Minibinder variants against a bacterial phasin domain-containing protein

Target, a phasin domain-containing protein from Bacteria: MDTIDTRHVSNTPGQPSAISGRHASHDPDFDRSVTILGNAFDIFLDARDAWRDASAAIRTARATPDPDWSVIHPLALHFADTTLHAIQSGTQLGIASMEAEMRLYNSGAQPGNLDDPRVQWLTLAAQAISNALQEFDRERGRTADLLPPAN

Starting binder: MKKEEEVKKIEKIEKDILKEVDYYNKSFKETYKKYPKGYKLYIKKISSKKYPLDPLYKRNVAPSDGEGGYKAFIKELFLDLYERLKKAIKE

This is the structural model for those sequences.
């Protein structure tokens, strides 16, 4: 089989070149959604990484047999701050993802119609976003014991 | 840093999280007003067995009915943790 035929097929969803394969009709609102989602995803991933670093710092400080709570208090404040930023950026990402889908389907595109390159791209992007948010939520669920006992 | 200043910082963070809940609810309401047919199709998609979403993601983005939804999710996962942190700092 000749691999040259791949030049007639659009690139994989989620890449800028996939949009160029639709030159017969252009959807500027969809292009804007792609840009917004990419930026929101990057911001969330950076905030999640900062949160992970803050979590690891507390775990390290608590690994000693006699933890120094004067060291742990500033780390806990930083952890709370990174948690806030991760929540904020994750909320922005979730809103952007949901709005992109609602807009696209409101325009007449059908969920699950993977012959539409916009639906195909957005389905894969929404899945990637959902996976990242789920992973973050699971990690957060394991942080309850990073803080000193309540009383 | 003084313990009272640390508690104030935690309380500010807590307030900012609650503002985020309000921002989310407002944004979601504006979005489904703008895209009512898209909203119905979106909800149908995320409720179907063919395209299931994680219940936590669904709670994260679903509209709130009073004290439910996103606000309840935030309280469940974060605000109790912050109360424990505030008590630990005061001790």
């Amino acid at each position: 089989m000749d691999t040259i035929d791949t030049r007639h097929v659009s690139n994989t969803p989620g890449q800028p070149s996939a949009i160029s394969g639709r030159h017969a009709s252009h959807d500027p609102d969809f292009d804007r959604s792609v840009t917004i989602l990419g930026n929101a995803f990057d911001i969330f991933l950076d905030a999640r990484d900062a949160w992970r670093d803050a979590s690891a710092a507390i775990r390290t400080a608590r690994a000693t047999p006699d933890p120094d709570w004067s060291v742990i208090h500033p780390l806990a404040l930083h952890f709370a701050d990174t948690t806030l930023h991760a929540i904020q950026s994750g909320t922005q990402l979730g809103i952007a993802s949901m709005e992109a889908e609602m807009r696209l389907y409101n325009s007449g595109a059908q969920p699950g119609n993977l012959d539409d390159p916009r639906v195909q791209w957005l389905t894969l992007a929404a899945q990637a976003i959902s996976n990242a948010l789920q992973e973050f939520d699971r990690e957060r669920g394991r942080t309850a014991d990073l803080l000193p006992p309540a009383n | 840093m003084k313990k009272e200043e640390e508690v104030k910082k935690i309380e500010k963070i807590e307030k900012d999280i609650l503002k985020e809940v309000d921002y989310y609810n407002k944004s979601f309401k504006e979005t489904y007003k703008k895209y009512p047919k898209g909203y119905k199709l979106y909800i149908k998609k995320i409720s179907s067995k063919k395209y299931p979403l994680d219940p936590l993601y669904k709670r994260n983005v679903a509209p709130s009915d009073g004290e439910g939804g996103y606000k309840a999710f935030i309280k469940e996962l974060f605000l109790d943790l912050y109360e424990r942190l505030k008590k630990a700092i005061k001790e």

However plausible they look, the structures and binding effects below are all computed, and none has been measured.

1. F28N+Y57G leaves predicted affinity about where it starts. Binder F28 lies against target M98 and M102, whereas N28 only grazes M98. Glycine at binder position 57 gives up the tyrosine's contacts with target S130 and L133. The contacts do not explain why these losses cost so little. The starting design remains the incumbent.

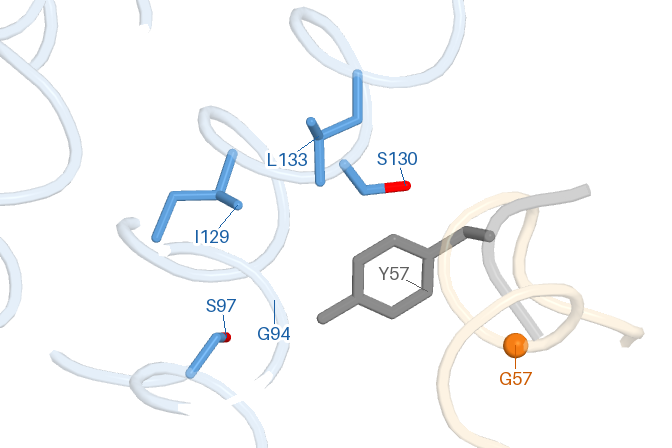
Y57G near target I129, S130 and L133, with the old side chain gray, the new residue orange and the target's residues blue. Only one of the repeated predictions is pictured each time, with dashes for its possible hydrogen bonds; the text counts only contacts that most of the models share.

2. N60F+I89T is expected to be a far stronger binder and becomes the incumbent. Binder N60 has no stable partner, but F60 reaches target G90, L93, G94, I129 and L133. Binder position 89 shifts from target H73 to W69. The ring plausibly fills a hydrophobic hollow where the glycines leave room, though this mutant alone cannot separate the two substitutions.

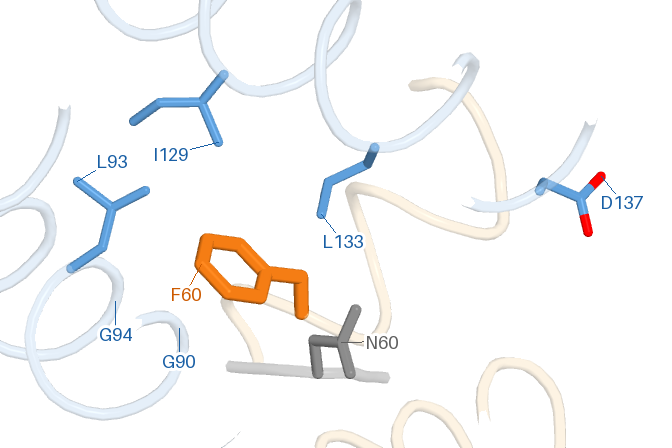
N60F among target G90, L93, G94, I129 and L133.

3. T31L performs on a par with the incumbent in silico and is not kept. Leucine retains the threonine's contacts with target E99 and M102 and adds M98. Extra hydrophobic bulk here seems to offer little.

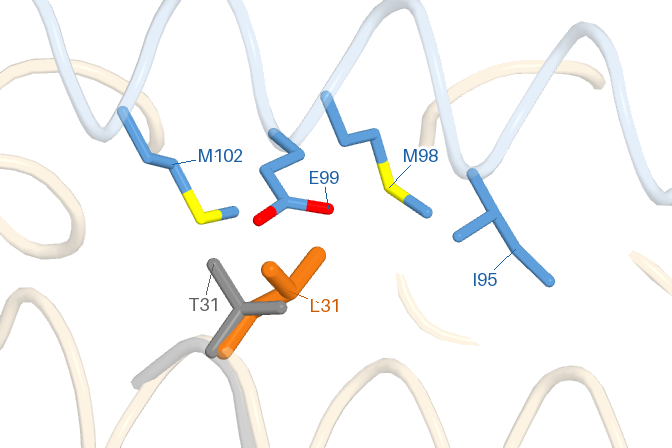
T31L beside target I95, M98, E99 and M102.

4. With L56V, predicted affinity holds steady. Binder L56 touches target L133 and D137, while the shorter valine reaches only D137, suggesting that the lost contact is dispensable. The incumbent keeps its leucine.

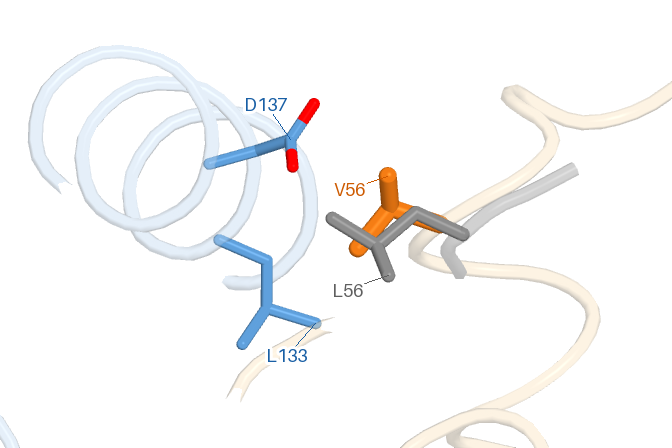
L56V with target L133 and D137.

5. E6V is expected neither to help nor to hurt. The binder's glutamate only brushes target H73, whereas valine rests against H73 and L77. Binder F78 and Y82 lose some contacts, which may offset that gain. The substitution is set aside.

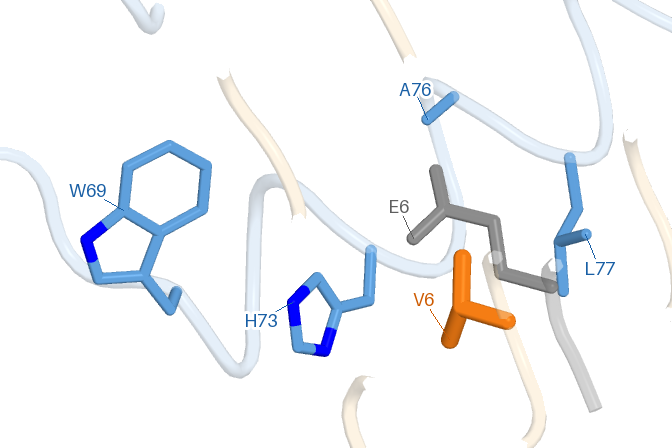
E6V near target W69, H73, A76 and L77.

6. T31L+T89I is about as likely to bind as the incumbent, by the model, and is dropped. Binder L31 again adds target M98. Binder I89 leaves target W69 for H73 and A76, with a backbone hydrogen bond to H73. Since T31L alone is neutral, restoring isoleucine appears neutral too, which points to N60F as the source of mutant 2's gain.

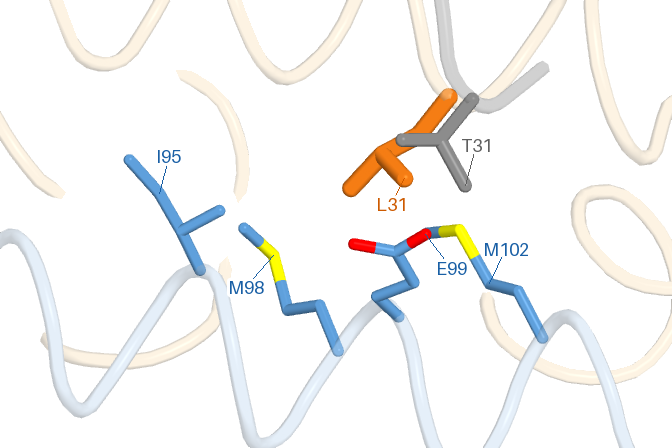
T31L in the double mutant, with target M98, E99 and M102.

7. Y24F makes no real difference to predicted affinity. Phenylalanine preserves the contacts with target T91, G94 and I95 and adds M98, so the tyrosine hydroxyl looks unnecessary. The incumbent stands.

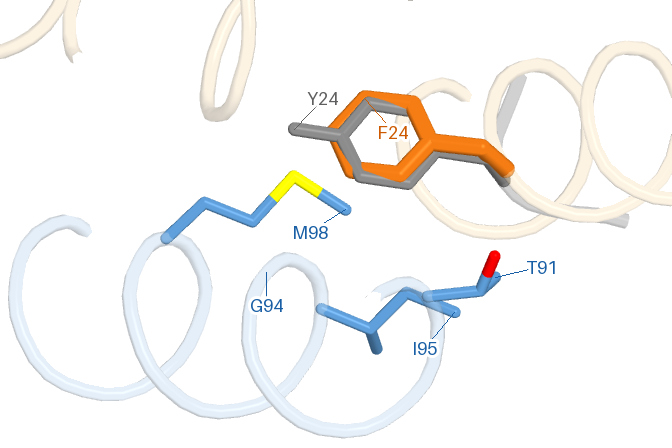
Y24F alongside target T91, G94, I95 and M98.

8. With Y23E+F60L, predicted affinity falls sharply, and neither substitution is kept. Binder Y23 lies on target T91 and I95, but E23 finds no lasting partner. Binder L60 retains only target L133 from the patch that phenylalanine covers. A poorly filled hollow would fit mutant 2, although losing the ring at position 23 may also contribute.

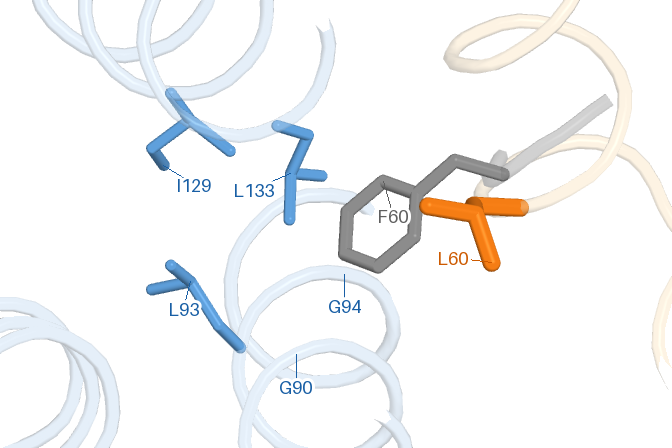
F60L among target G90, L93, G94, I129 and L133.

9. E76Y+T89Y roughly matches the incumbent in silico and does not replace it. Binder E76 scarcely reaches target R140, while Y76 hydrogen-bonds to D137 and R140. Binder Y89 keeps target W69, adds I72 and hydrogen-bonds to R62. These new polar bonds may merely repay the cost of displacing water.

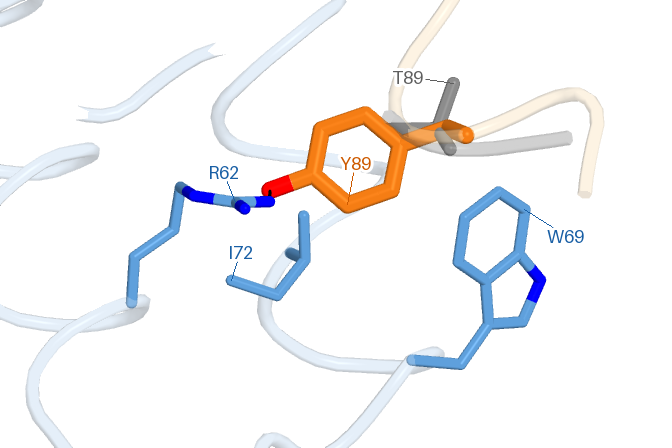
T89Y near target R62, W69 and I72.

10. G38L+Y57I is expected to be a much weaker binder and is discarded. Binder L38 touches target Y105 and N106 but lacks the glycine's backbone hydrogen bond to N106. Binder I57 loses the tyrosine's hold on target A126, I129, S130 and L133. Mutant 1 tolerates losing that tyrosine, which casts suspicion on G38L, but it has a different background, so the cause remains open.

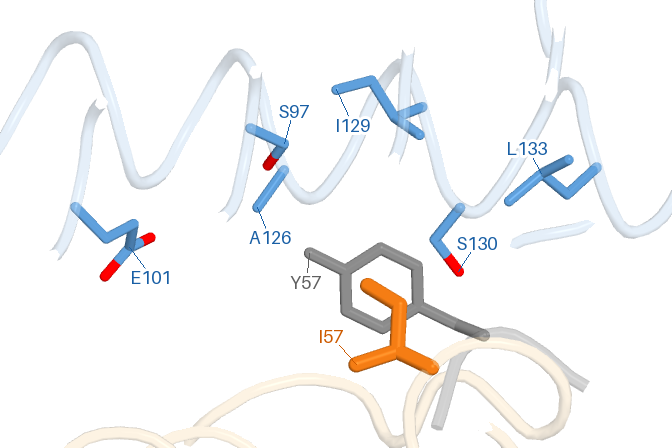
Y57I with target A126, I129, S130 and L133.

11. Y82L outperforms the incumbent in silico and takes its place. The binder's tyrosine contacts target F79 and A80, and leucine holds both while adding T83. On the binder's first helix, I10 gains target A76 and A80, and K3 gains target W69. The smaller nonpolar side chain may let the binder's first and fourth helices settle more snugly on the target.

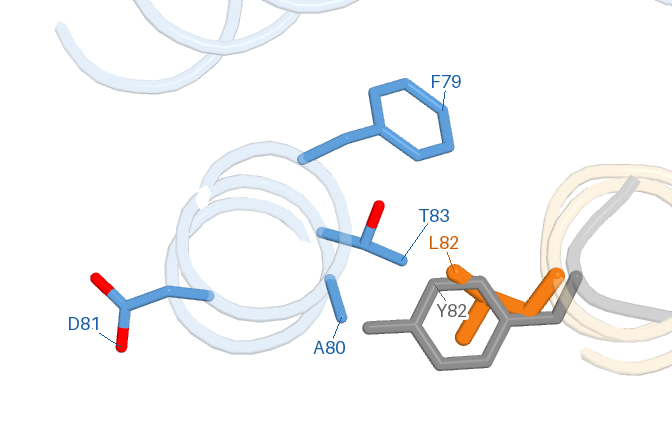
Y82L beside target F79, A80, D81 and T83.

12. K45W leaves predicted affinity essentially unchanged. Tryptophan gives up the lysine's salt bridge to target E101, keeps P111 and adds Y105 and G112. Binder L41 and Y51 meanwhile lose target P111. The trade appears even, and lysine stays.

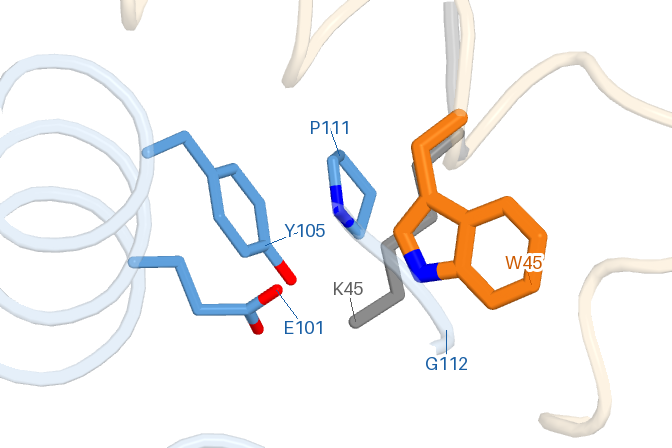
K45W near target E101, Y105, P111 and G112.

13. L82K is far less likely to bind, by the model. Lysine keeps none of the leucine's contacts with target F79, A80 and T83, and binder K3 and I10 lose the contacts gained in mutant 11. Burying a charge against this largely nonpolar patch is probably too costly. The incumbent retains L82.

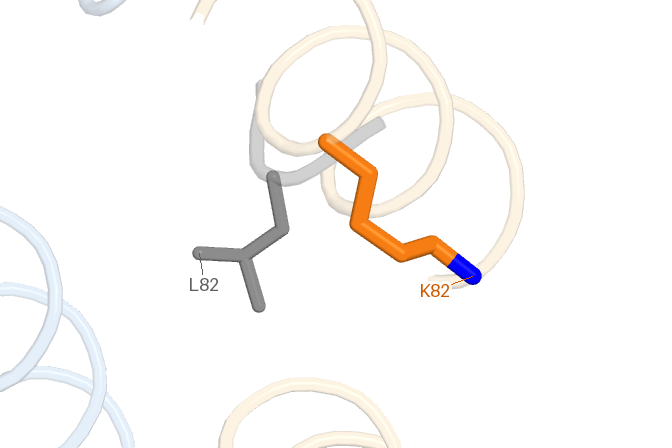
L82K, with the old binder laid onto the new pose and no target residue close enough to draw.

14. K34R+G38Q is expected to bind about as well as the incumbent and is not carried forward. Arginine preserves the lysine's salt bridge to target E99. Binder Q38 contacts target M102, Y105 and N106 and, like the glycine, hydrogen-bonds to N106. A side chain can therefore fit here, and keeping that bond may be what distinguishes glutamine from the leucine of mutant 10.

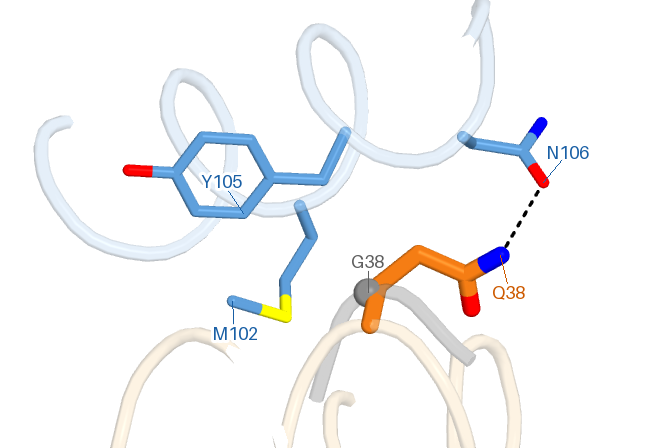
G38Q alongside target M102, Y105 and N106.

15. For E91K, the model finds no appreciable change in the likelihood of binding. The binder's last residue exchanges a salt bridge with target R62 for contact with W69. A mobile chain end may accommodate either charge, and the incumbent is unchanged.

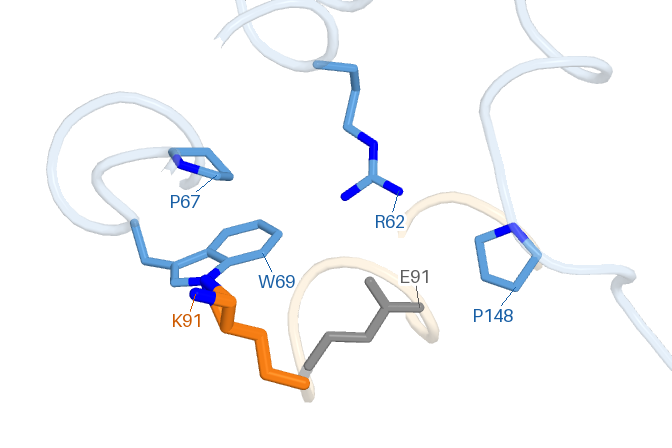
E91K near target R62, P67, W69 and P148.

16. D54Y+L81V underperforms in silico and is dropped. Binder D54 hydrogen-bonds to target Q134, whereas Y54 makes no persistent contact. Binder V81 still touches target F79 and R140 but falls short of T143 and A144, which leucine reaches. Either loss, or both, could account for the decline.

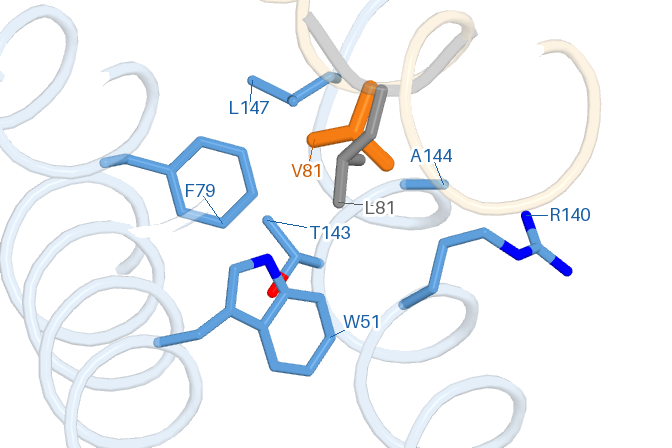
L81V among target F79, R140, T143 and A144.

17. Y24F+R84Q keeps predicted affinity level, so the incumbent stays. Binder F24 holds target T91 and G94 and adds I95. Binder Q84 preserves the arginine's hydrogen bonds to the backbone of target A144 and L147 and also bonds to that of P148. Donating hydrogen bonds seems to matter more here than carrying a charge.

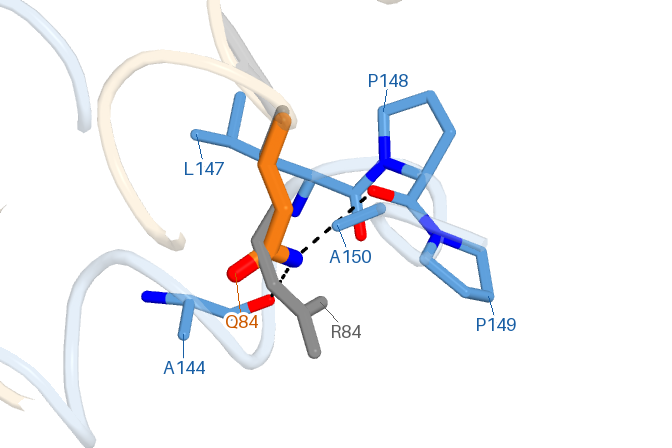
R84Q beside target A144, L147, P148, P149 and A150.

18. Y57L is expected to be neither a stronger nor a weaker binder, and it is not adopted. Leucine keeps the tyrosine's contacts with target A126, I129 and S130 and loses L133. An aromatic ring appears optional at this position.

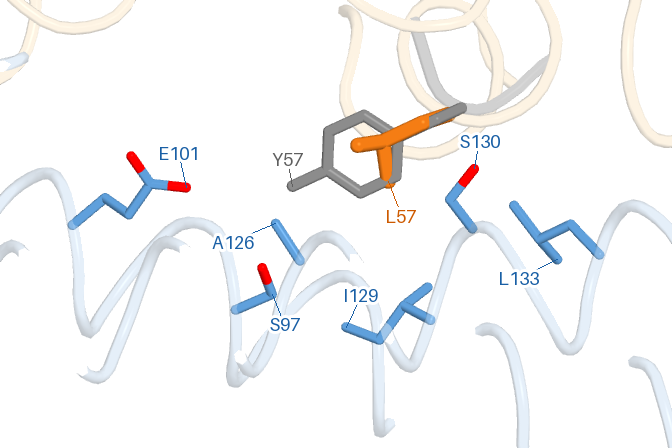
Y57L with target A126, I129, S130 and L133.

The best design overall is mutant 11, which carries N60F+Y82L+I89T relative to the start. It is expected to be a far stronger binder than the starting design, and its interface is modelled with confidence.

Final binder: MKKEEEVKKIEKIEKDILKEVDYYNKSFKETYKKYPKGYKLYIKKISSKKYPLDPLYKRFVAPSDGEGGYKAFIKELFLDLLERLKKATKE

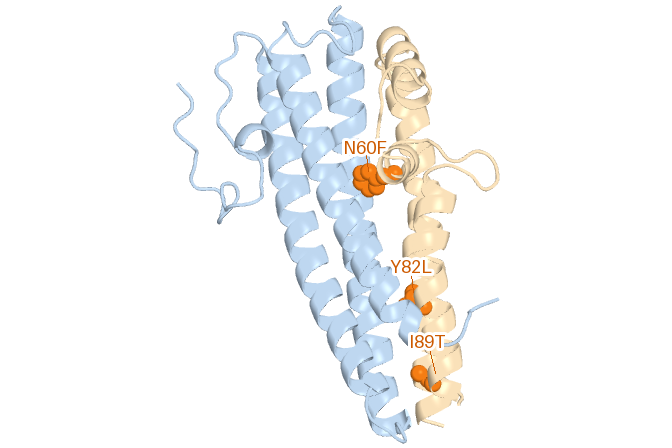
The whole final complex, with the target pale blue, the binder pale orange and the side chains that differ from the start as orange spheres.

The predictions favor well-fitted hydrophobic side chains at two sites above all. Binder position 60 does best with phenylalanine, spanning target G90, L93, G94, I129 and L133, though that evidence comes from paired substitutions. Binder position 82, against target F79, A80 and T83, prefers leucine to tyrosine and strongly disfavors lysine, both shown by single substitutions.

More tentatively, the predictions favor keeping binder Y23 against target T91 and I95, and a side chain with leucine's reach at binder position 81. They also favor hydrogen bonds from binder position 38 to target N106 and from binder D54 to target Q134. Binder positions 6, 24, 31, 34, 45, 56, 76, 84, 89 and 91 accept the alternatives tried without clear gain, so extra contacts alone are a poor guide to predicted affinity.

The changes to avoid, by the model, are a positive charge at binder position 82 and the pairs Y23E+F60L, G38L+Y57I and D54Y+L81V, each of which gives up hydrophobic packing along with a second packing site or a hydrogen bond.